# Designing a minibinder against an Algoriphagus acetyltransferase

The target is a GNAT family acetyltransferase from Algoriphagus: MNNPLPFDSELFGYPVSNWGIDQKWDESEFLKKSNPYQLTYIFSKEKLQIQDSSIQFVDIKITLEKKVNSPVKSTNIGTYPSMELDSDLESLAYESGIYSRFRRDSRLSNGEFRKLYKTWISEAIKHKHVYITPYLEGMLTLSFENEVGNIGLLAVSKEHQGKGWGRKLLNAAIFFTNEKGIKALKVATQELNRQALGLYSSLGFQEVDRVYIYHYWNPNFS

The starting design is a minibinder of 89 residues: MSSSFNFFTKEEQRRLLIRLFLRSYERVRDEFGGDLSEDEIAAEAFDRLAASVADSLDGSVLAEVEELRERYENGEVDDEIEEMREALR

A model of the two together, with the target as the first chain:
């Protein structure tokens, strides 16, 4: 079933939707109902049998969860105090998305990746969800909803990678989740992002969901 | 939202605010070109920085910005600002 995406559509400048598979994949029904859209995201718990070459596999999204039940220490990580977007913070937002389907799908050729990630970090700033290292070596976004902490973006600048900043940022996320009395902390990443998967696993995050993602670019859209 | 600015040391806090001031300073300079003196650019940059942090939950970040402004106006942070300019390229 198509769900229009007004945010993506306005930001990208063309009609975008997502398709949720209710019972089973029906490619003919999908193609018919997706005709009003230039781009449709298809989310599936299983790998799909695809006949039409305009439907391309773009990602496996892995969601991980840590049960937050023990105190951890956090030092030298705090909220970004400004409502203004620092240019190094903007660069970190883009770094967080190097494995994103929005960066990797070359049919997104009108700056959609940068538009999306700049919007996401700007909204995170507005809501005070951005946590930074002291000199902006790295950052993450952390929000709380429905008794769950959610890490959105996470990056360490290339010149500061391999120095433990990713682990320190994640320990801060665990700490602030515990401070709110919240028992679950979730993060999503891409299957191809082996470094992030290894880091999350080392901190007690476990896979709880896996979604195959396809992009349909409508060849008949005018 | 609890204030986590205190998780930084005083030195880290000061360096972060100097960075944010310099980012604001450069935006003001770029917007007005050569129409403002350095003092006028700095004053506008501090006004913008203060506005950008004014909604902190306990007001402590704004207080630190106003302290930085006073020290700047008294010439007490010139070396720290120059160090940060070098660090930002």
């Amino acid at each position: 079933m198509n769900n229009p995406l007004p945010f993506d559509s306005e930001l990208f400048g063309y009609p975008v939707s997502n398709w949720g598979i209710d019972q089973k994949w029906d490619e003919s029904e999908f193609l018919k109902k997706s005709n009003p859209y230039q781009l449709t995201y298809i989310f599936s718990k299983e790998k799909l049998q695809i006949q039409d070459s305009s439907i391309q596999f773009v990602d496996i999204k892995i969601t991980l969860e840590k049960k937050v039940n023990s105190p951890v220490k956090s030092t030298n990580i705090g909220t970004y105090p400004s409502m203004e977007l620092d240019s190094d913070l903007e660069s970190l937002a883009y770094e967080s998305g190097i494995y994103s389907r929005f960066r990797r799908d070359s049919r997104l050729s009108n700056g959609e990746f940068r538009k999306l990630y700049k919007t996401w970090i700007s909204e995170a700033i507005k809501h005070k969800h951005v946590y930074i290292t002291p000199y902006l070596e790295g950052m993450l976004t952390l929000s709380f909803e429905n008794e769950v902490g959610n890490i959105g973006l996470l990056a360490v600048s290339k010149e500061h990678q391999g120095k433990g900043w990713g682990r320190k940022l994640l320990n801060a996320a665990i700490f602030f989740t515990n401070e709110k009395g919240i028992k679950a902390l979730k993060v999503a990443t891409q299957e191809l992002n082996r470094q992030a998967l290894g880091l999350y696993s080392s901190l007690g995050f476990q896979e709880v969901d896996r979604v195959y993602i396809y992009h349909y670019w409508n060849p008949n859209f005018s | 939202m609890s204030s986590s600015f205190n998780f930084f040391t005083k030195e880290e806090q000061r360096r972060l605010l100097i960075r944010l001031f310099l980012r604001s300073y450069e935006r003001v300079r770029d917007e007005f070109g050569g129409d403002l003196s350095e003092d006028e650019i700095a004053a506008e940059a501090f006004d913008r920085l203060a506005a950008s942090v004014a909604d902190s939950l306990d007001g402590s970040v704004l207080a630190e910005v106003e302290e930085l402004r006073e020290r700047y106006e008294n010439g007490e942070v010139d070396d720290e600002i120059e160090e940060m300019r070098e660090a930002l390229r």

All structures and binding effects described here come from computation, and none has been measured in the laboratory.

The site on the target consists mostly of loops. One stretch, from N76 to D88, runs from a fairly nonpolar surface around I77, Y80 and P81 to the acidic residues E84, D86 and D88. Nearby lie K128, the segment from I132 to L136, and the helical residue F176. The binder covers this site with its N-terminal loop and helix 1, with further contacts from helices 2 and 3. Each trial introduces one mutation into the best design so far.

## Trial 1: R23N

Binder residue R23, in helix 1, forms salt bridges with the target's D86 and D88 and a hydrogen bond to S87. With asparagine here, predicted affinity is essentially unchanged, and R23 stays. N23 hydrogen-bonds to D86, while the binder's S24 gains a hydrogen bond to target E84. These and other small adjustments may offset the lost salt bridges.

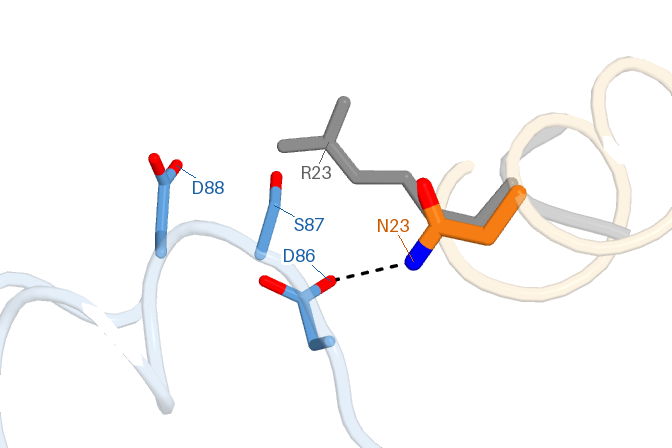
R23N beside target D86, S87 and D88, with the old side chain in gray, the new one in orange and target residues in blue. Each close-up shows one of several predicted models, with close polar atoms joined by dashes; the discussion ignores those that don't recur across predictions.

## Trial 2: R23E

The same arginine, facing target D86 and D88, now becomes glutamate. Predicted affinity decreases, so the mutation is dropped. E23 still hydrogen-bonds to S87 but puts a negative charge close to D86. Since neutral asparagine is tolerated, repulsion is a likelier cause than the loss of salt bridges alone.

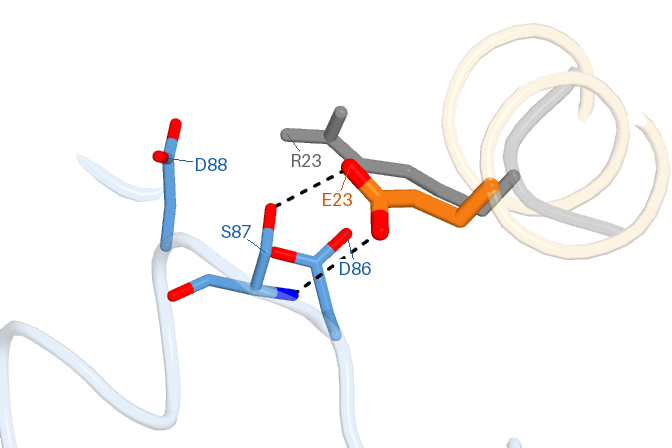
R23E with target D86, S87 and D88.

## Trial 3: E12Q

In helix 1, the binder's E12 hydrogen-bonds to target N76 and lies against P134 and Y135. The glutamine variant is expected to bind about as well, and E12 is retained. Q12 preserves the bond to N76 and the contact with P134, though not that with Y135. The negative charge appears dispensable when the shape is conserved.

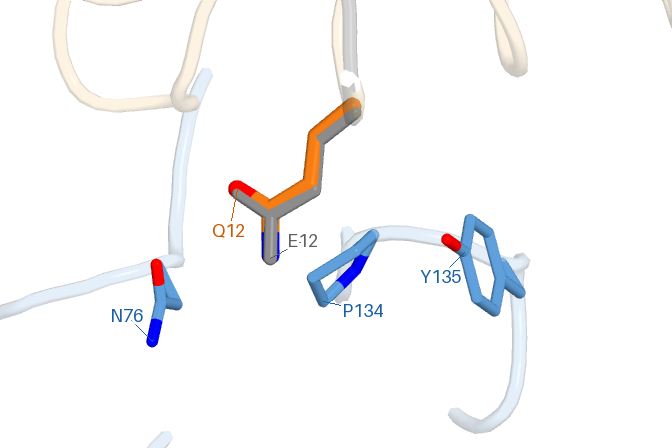
E12Q with target N76, P134 and Y135.

## Trial 4: L20M

L20, also in binder helix 1, rests on the target's Y80 and P81. Substituting methionine gives what is expected to be a weaker binder, and leucine stays. M20 touches the same residues, but the binder's L16 shifts from target P81 to P134. Branched leucine may fit better than flexible methionine, although the contacts do not settle this.

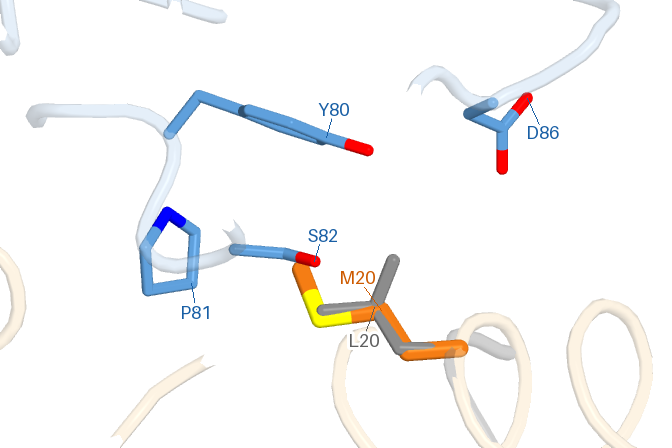
L20M with target Y80, P81, S82 and D86.

## Trial 5: F7N

F7, in the binder's N-terminal loop, leans against target F175 and F176. Predicted affinity increases when it becomes asparagine, making this the best design so far. N7 gives up the aromatic contacts and hydrogen-bonds to the backbone of target I77. A directional bond may anchor this loop better than the ring does.

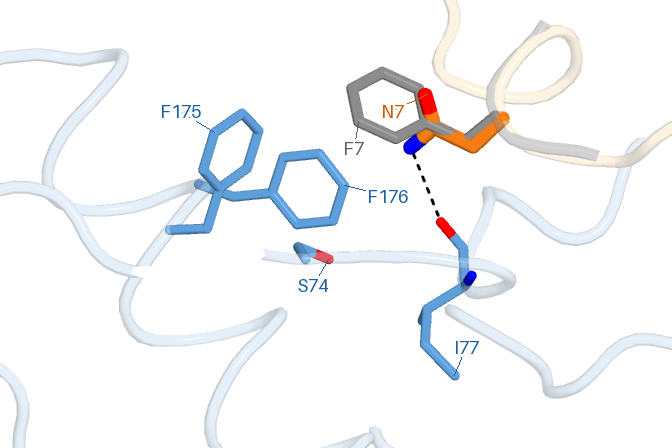
F7N with target S74, I77, F175 and F176.

## Trial 6: D55R

Binder loop residue D55 forms a salt bridge with target K128 in the starting design, but now only grazes K128 and M83. With arginine in its place, predicted affinity decreases, and D55 is kept. R55 makes equally marginal contact, and the binder's V61 loses touch with target P81. A positive charge near K128 may be unfavorable, or the loop rearrangement may be responsible.

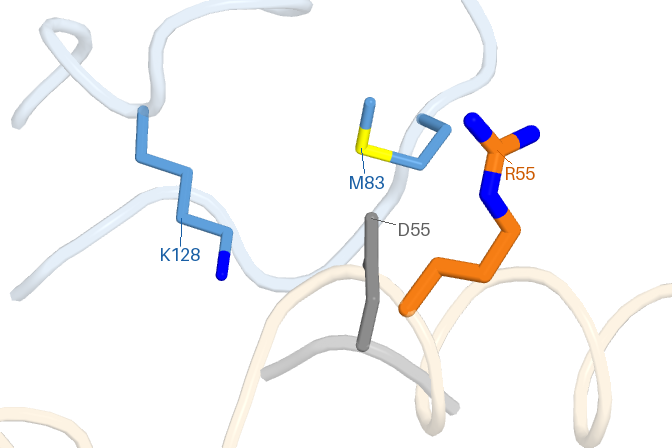
D55R with target M83 and K128.

## Trial 7: L57P

L57 lies in the same binder loop and has no persistent contact with the target. Proline leaves predicted affinity about the same and is not adopted. P57 also stays clear of the target, and the loop seems to tolerate its restricted backbone.

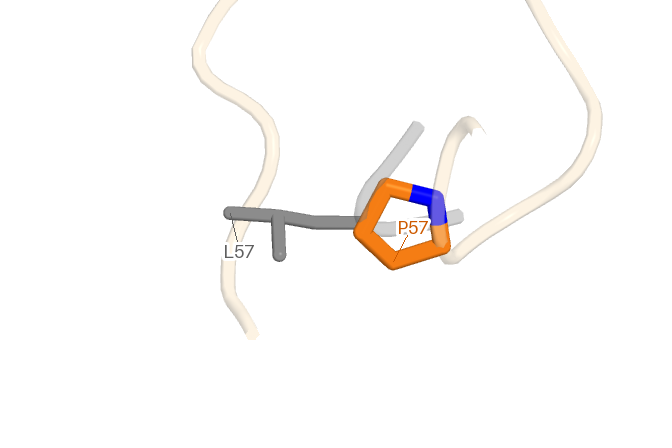
L57P, with no target residue close enough to be drawn.

## Trial 8: A54K

A54, in binder helix 2, has no stable partner on the target. The lysine variant is expected to be neither a stronger nor a weaker binder, so alanine remains. K54 finds no partner either, which probably explains why the added length and charge matter so little.

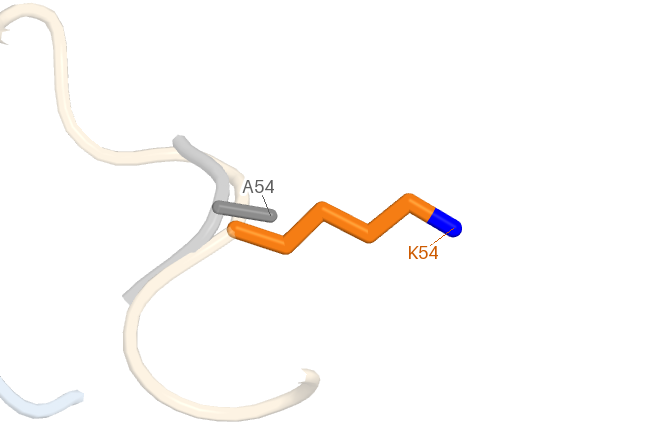
A54K, with no target residue near enough to show.

## Trial 9: N7E

The binder's N7, which hydrogen-bonds to the backbone of target I77, is changed to glutamate. The result is expected to be a weaker binder, and N7 stays. E7 merely brushes target S74, N76 and I77. It is longer than asparagine and lacks a side-chain hydrogen-bond donor, and either difference could cost it the backbone bond.

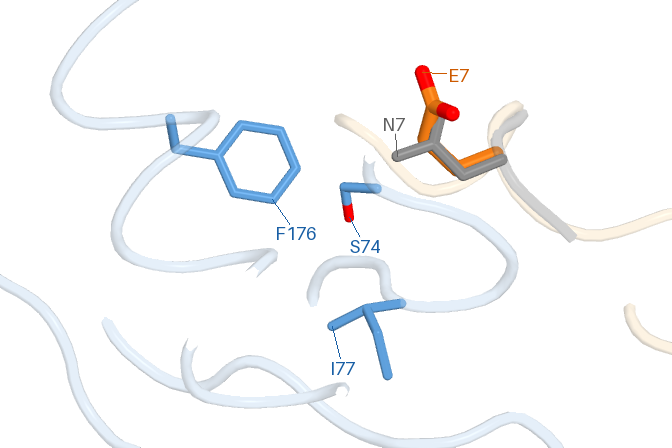
N7E with target S74, I77 and F176.

## Trial 10: E12R

Arginine replaces the binder's E12, which touches target N76, P134 and Y135. Predicted affinity decreases sharply, and the mutation is discarded. The binder cannot be placed reliably on the target, so there are no new contacts to interpret. Given that glutamine is tolerated, arginine's extra length or positive charge is the likely problem.

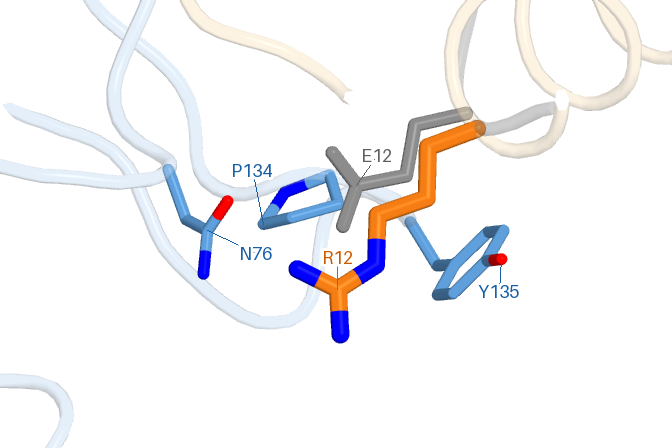
E12R with target N76, P134 and Y135.

## Trial 11: S52A

S52, in binder helix 2, hydrogen-bonds to target S82, and its backbone pairs with that of M83. Alanine makes little difference to predicted affinity, and serine is retained. A52 loses the bond to S82, keeps the backbone pairing and touches E84. The hydroxyl group therefore seems to contribute little.

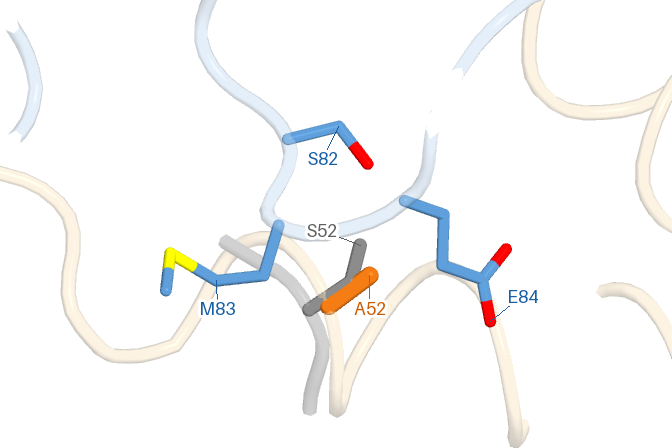
S52A with target S82, M83 and E84.

## Trial 12: L16H

From helix 1, the binder's L16 sits against the nonpolar target residues P81 and I132. Predicted affinity decreases with histidine, so leucine stays. H16 keeps I132, trades P81 for P134, and hydrogen-bonds to the backbone of T133 and P134. The new bonds apparently fail to repay the cost of placing a polar ring in a hydrophobic spot.

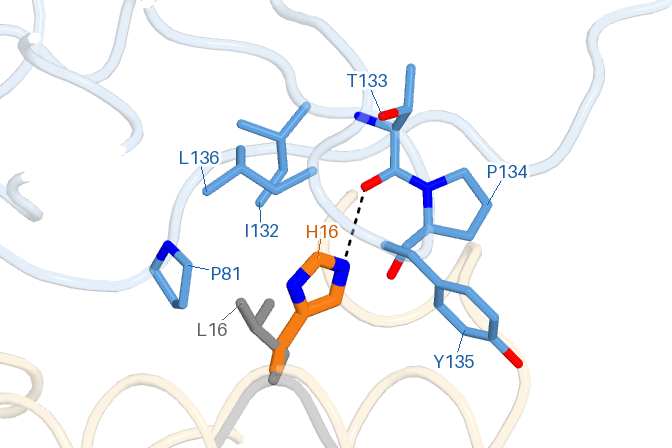
L16H with target P81, I132, T133, P134, Y135 and L136.

## Trial 13: L16R

The same leucine, lying on target P81 and I132, is next replaced by arginine. This variant is expected to be a much weaker binder and is set aside. No dependable model of the complex emerges. Burying a charge would plausibly cost even more than burying histidine, so both results suggest that position 16 needs a nonpolar side chain.

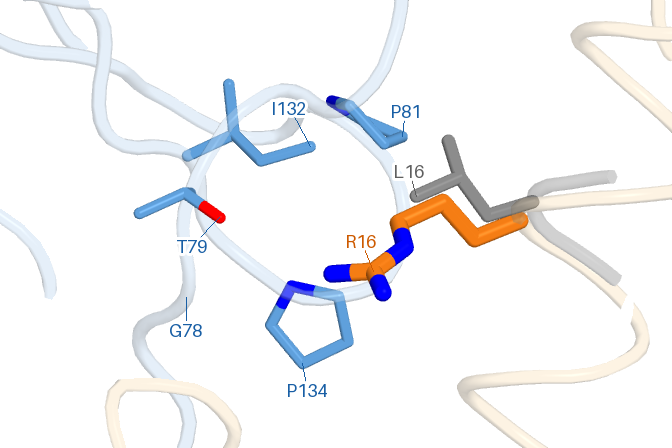
L16R with target G78, T79, P81, I132 and P134.

## Trial 14: R27K

Farther along binder helix 1, R27 forms a salt bridge with target E84. Predicted affinity holds steady with lysine, and R27 is kept. K27 forms the same salt bridge, suggesting that either long, basic side chain can serve.

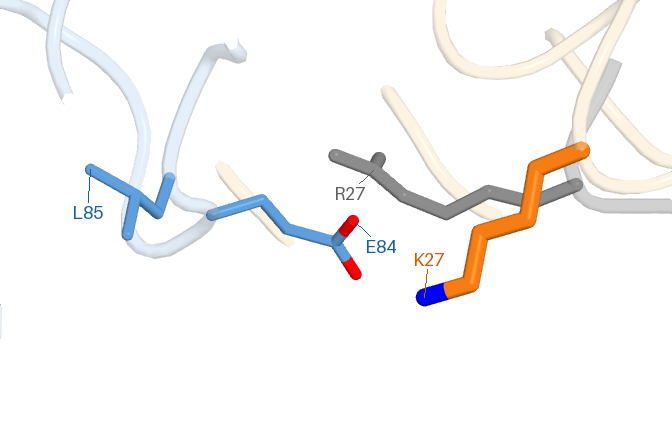
R27K with target E84 and L85.

## Trial 15: R15D

R15, in binder helix 1, lies against target Y135. The aspartate variant is expected to be a stronger binder and becomes the best design so far, carrying N7 with it. D15 maintains contact with Y135 and adds a hydrogen bond to it. A carboxylate is a good acceptor for a tyrosine hydroxyl, which may account for the gain.

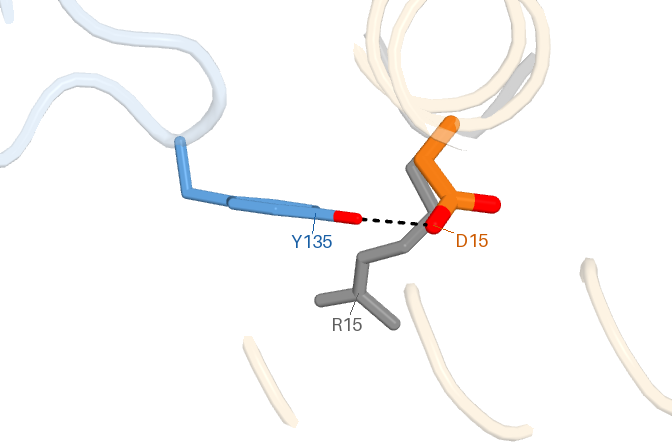
R15D with target Y135.

## Trial 16: E12W

In the design containing D15, the binder's E12 rests on target P134 and Y135. Exchanging it for tryptophan causes a large decrease in predicted affinity, and E12 stays. W12 touches N76, P134 and Y135 and even hydrogen-bonds to Y135, so the contacts alone do not explain the loss. Taken with the glutamine and arginine variants, it suggests limited room for a large side chain.

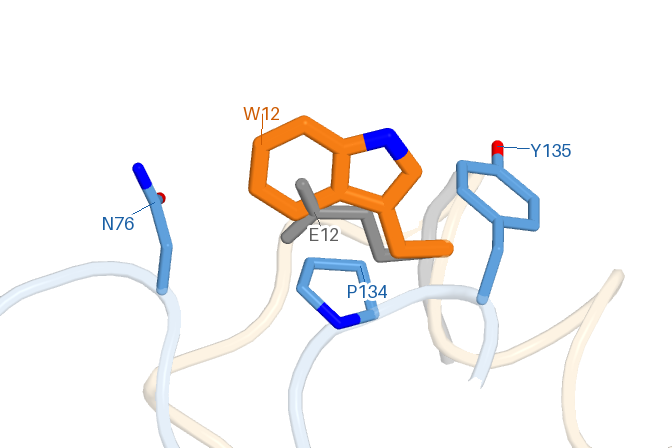
E12W with target N76, P134 and Y135.

## Trial 17: E11R

The binder's E11, in helix 1, makes only glancing contact with target Y135. Reversing its charge with arginine leaves predicted affinity much as it was, and the mutation is not kept. R11 is just as peripheral, probably pointing mostly into solvent.

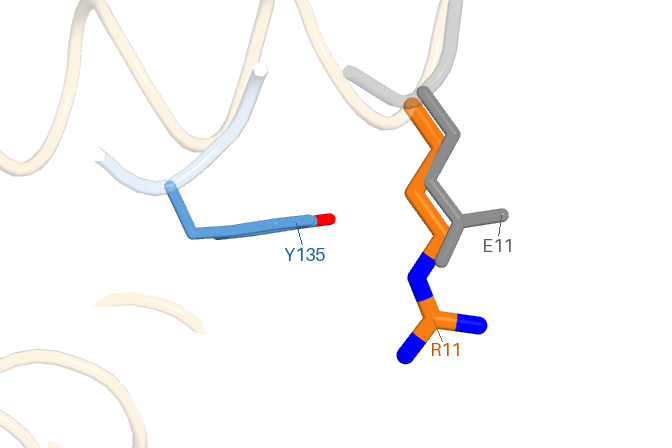
E11R with target Y135.

## The final design

The best design overall is F7N+R15D, which is expected to be a stronger binder than the starting design: MSSSFNNFTKEEQRDLLIRLFLRSYERVRDEFGGDLSEDEIAAEAFDRLAASVADSLDGSVLAEVEELRERYENGEVDDEIEEMREALR

Its interface is modelled with confidence. Binder N7 hydrogen-bonds to the target backbone at N76 and I77, and D15 to Y135.

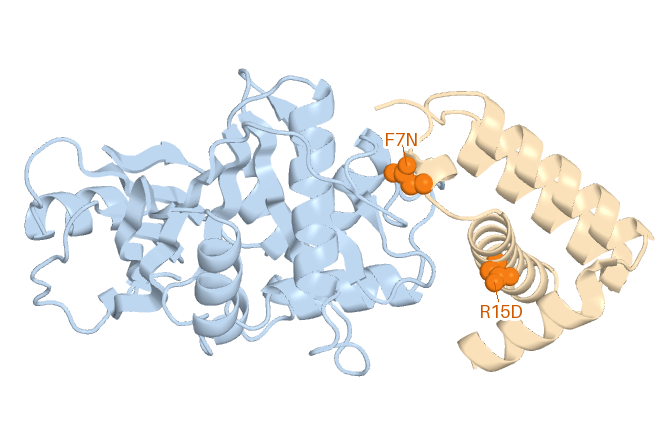
The final complex, with the target in pale blue, the binder in pale orange and the side chains that differ from the start as orange spheres.

## What this target wants from a binder

The predictions favor a nonpolar center, with leucine at binder positions 16 and 20 against target Y80, P81 and I132. Around it, they favor short polar side chains that make hydrogen bonds: asparagine at 7 for the I77 backbone and aspartate at 15 for Y135. Position 12, beside P134, suits glutamate or glutamine.

Facing the target's acidic E84, D86 and D88, arginine or asparagine serves at binder position 23, and arginine or lysine at 27. The binder's S4, F8 and R19 also make extensive modelled contacts, but their importance is untested. Positions 11, 52, 54 and 57 tolerate the mutations tried.

The predictions argue most strongly against arginine or tryptophan at 12 and arginine at 16. They also disfavor histidine at 16, methionine at 20, glutamate at 7 or 23, and arginine at 55. A new hydrogen bond appears to help only when the side chain's size and polarity also suit its surroundings.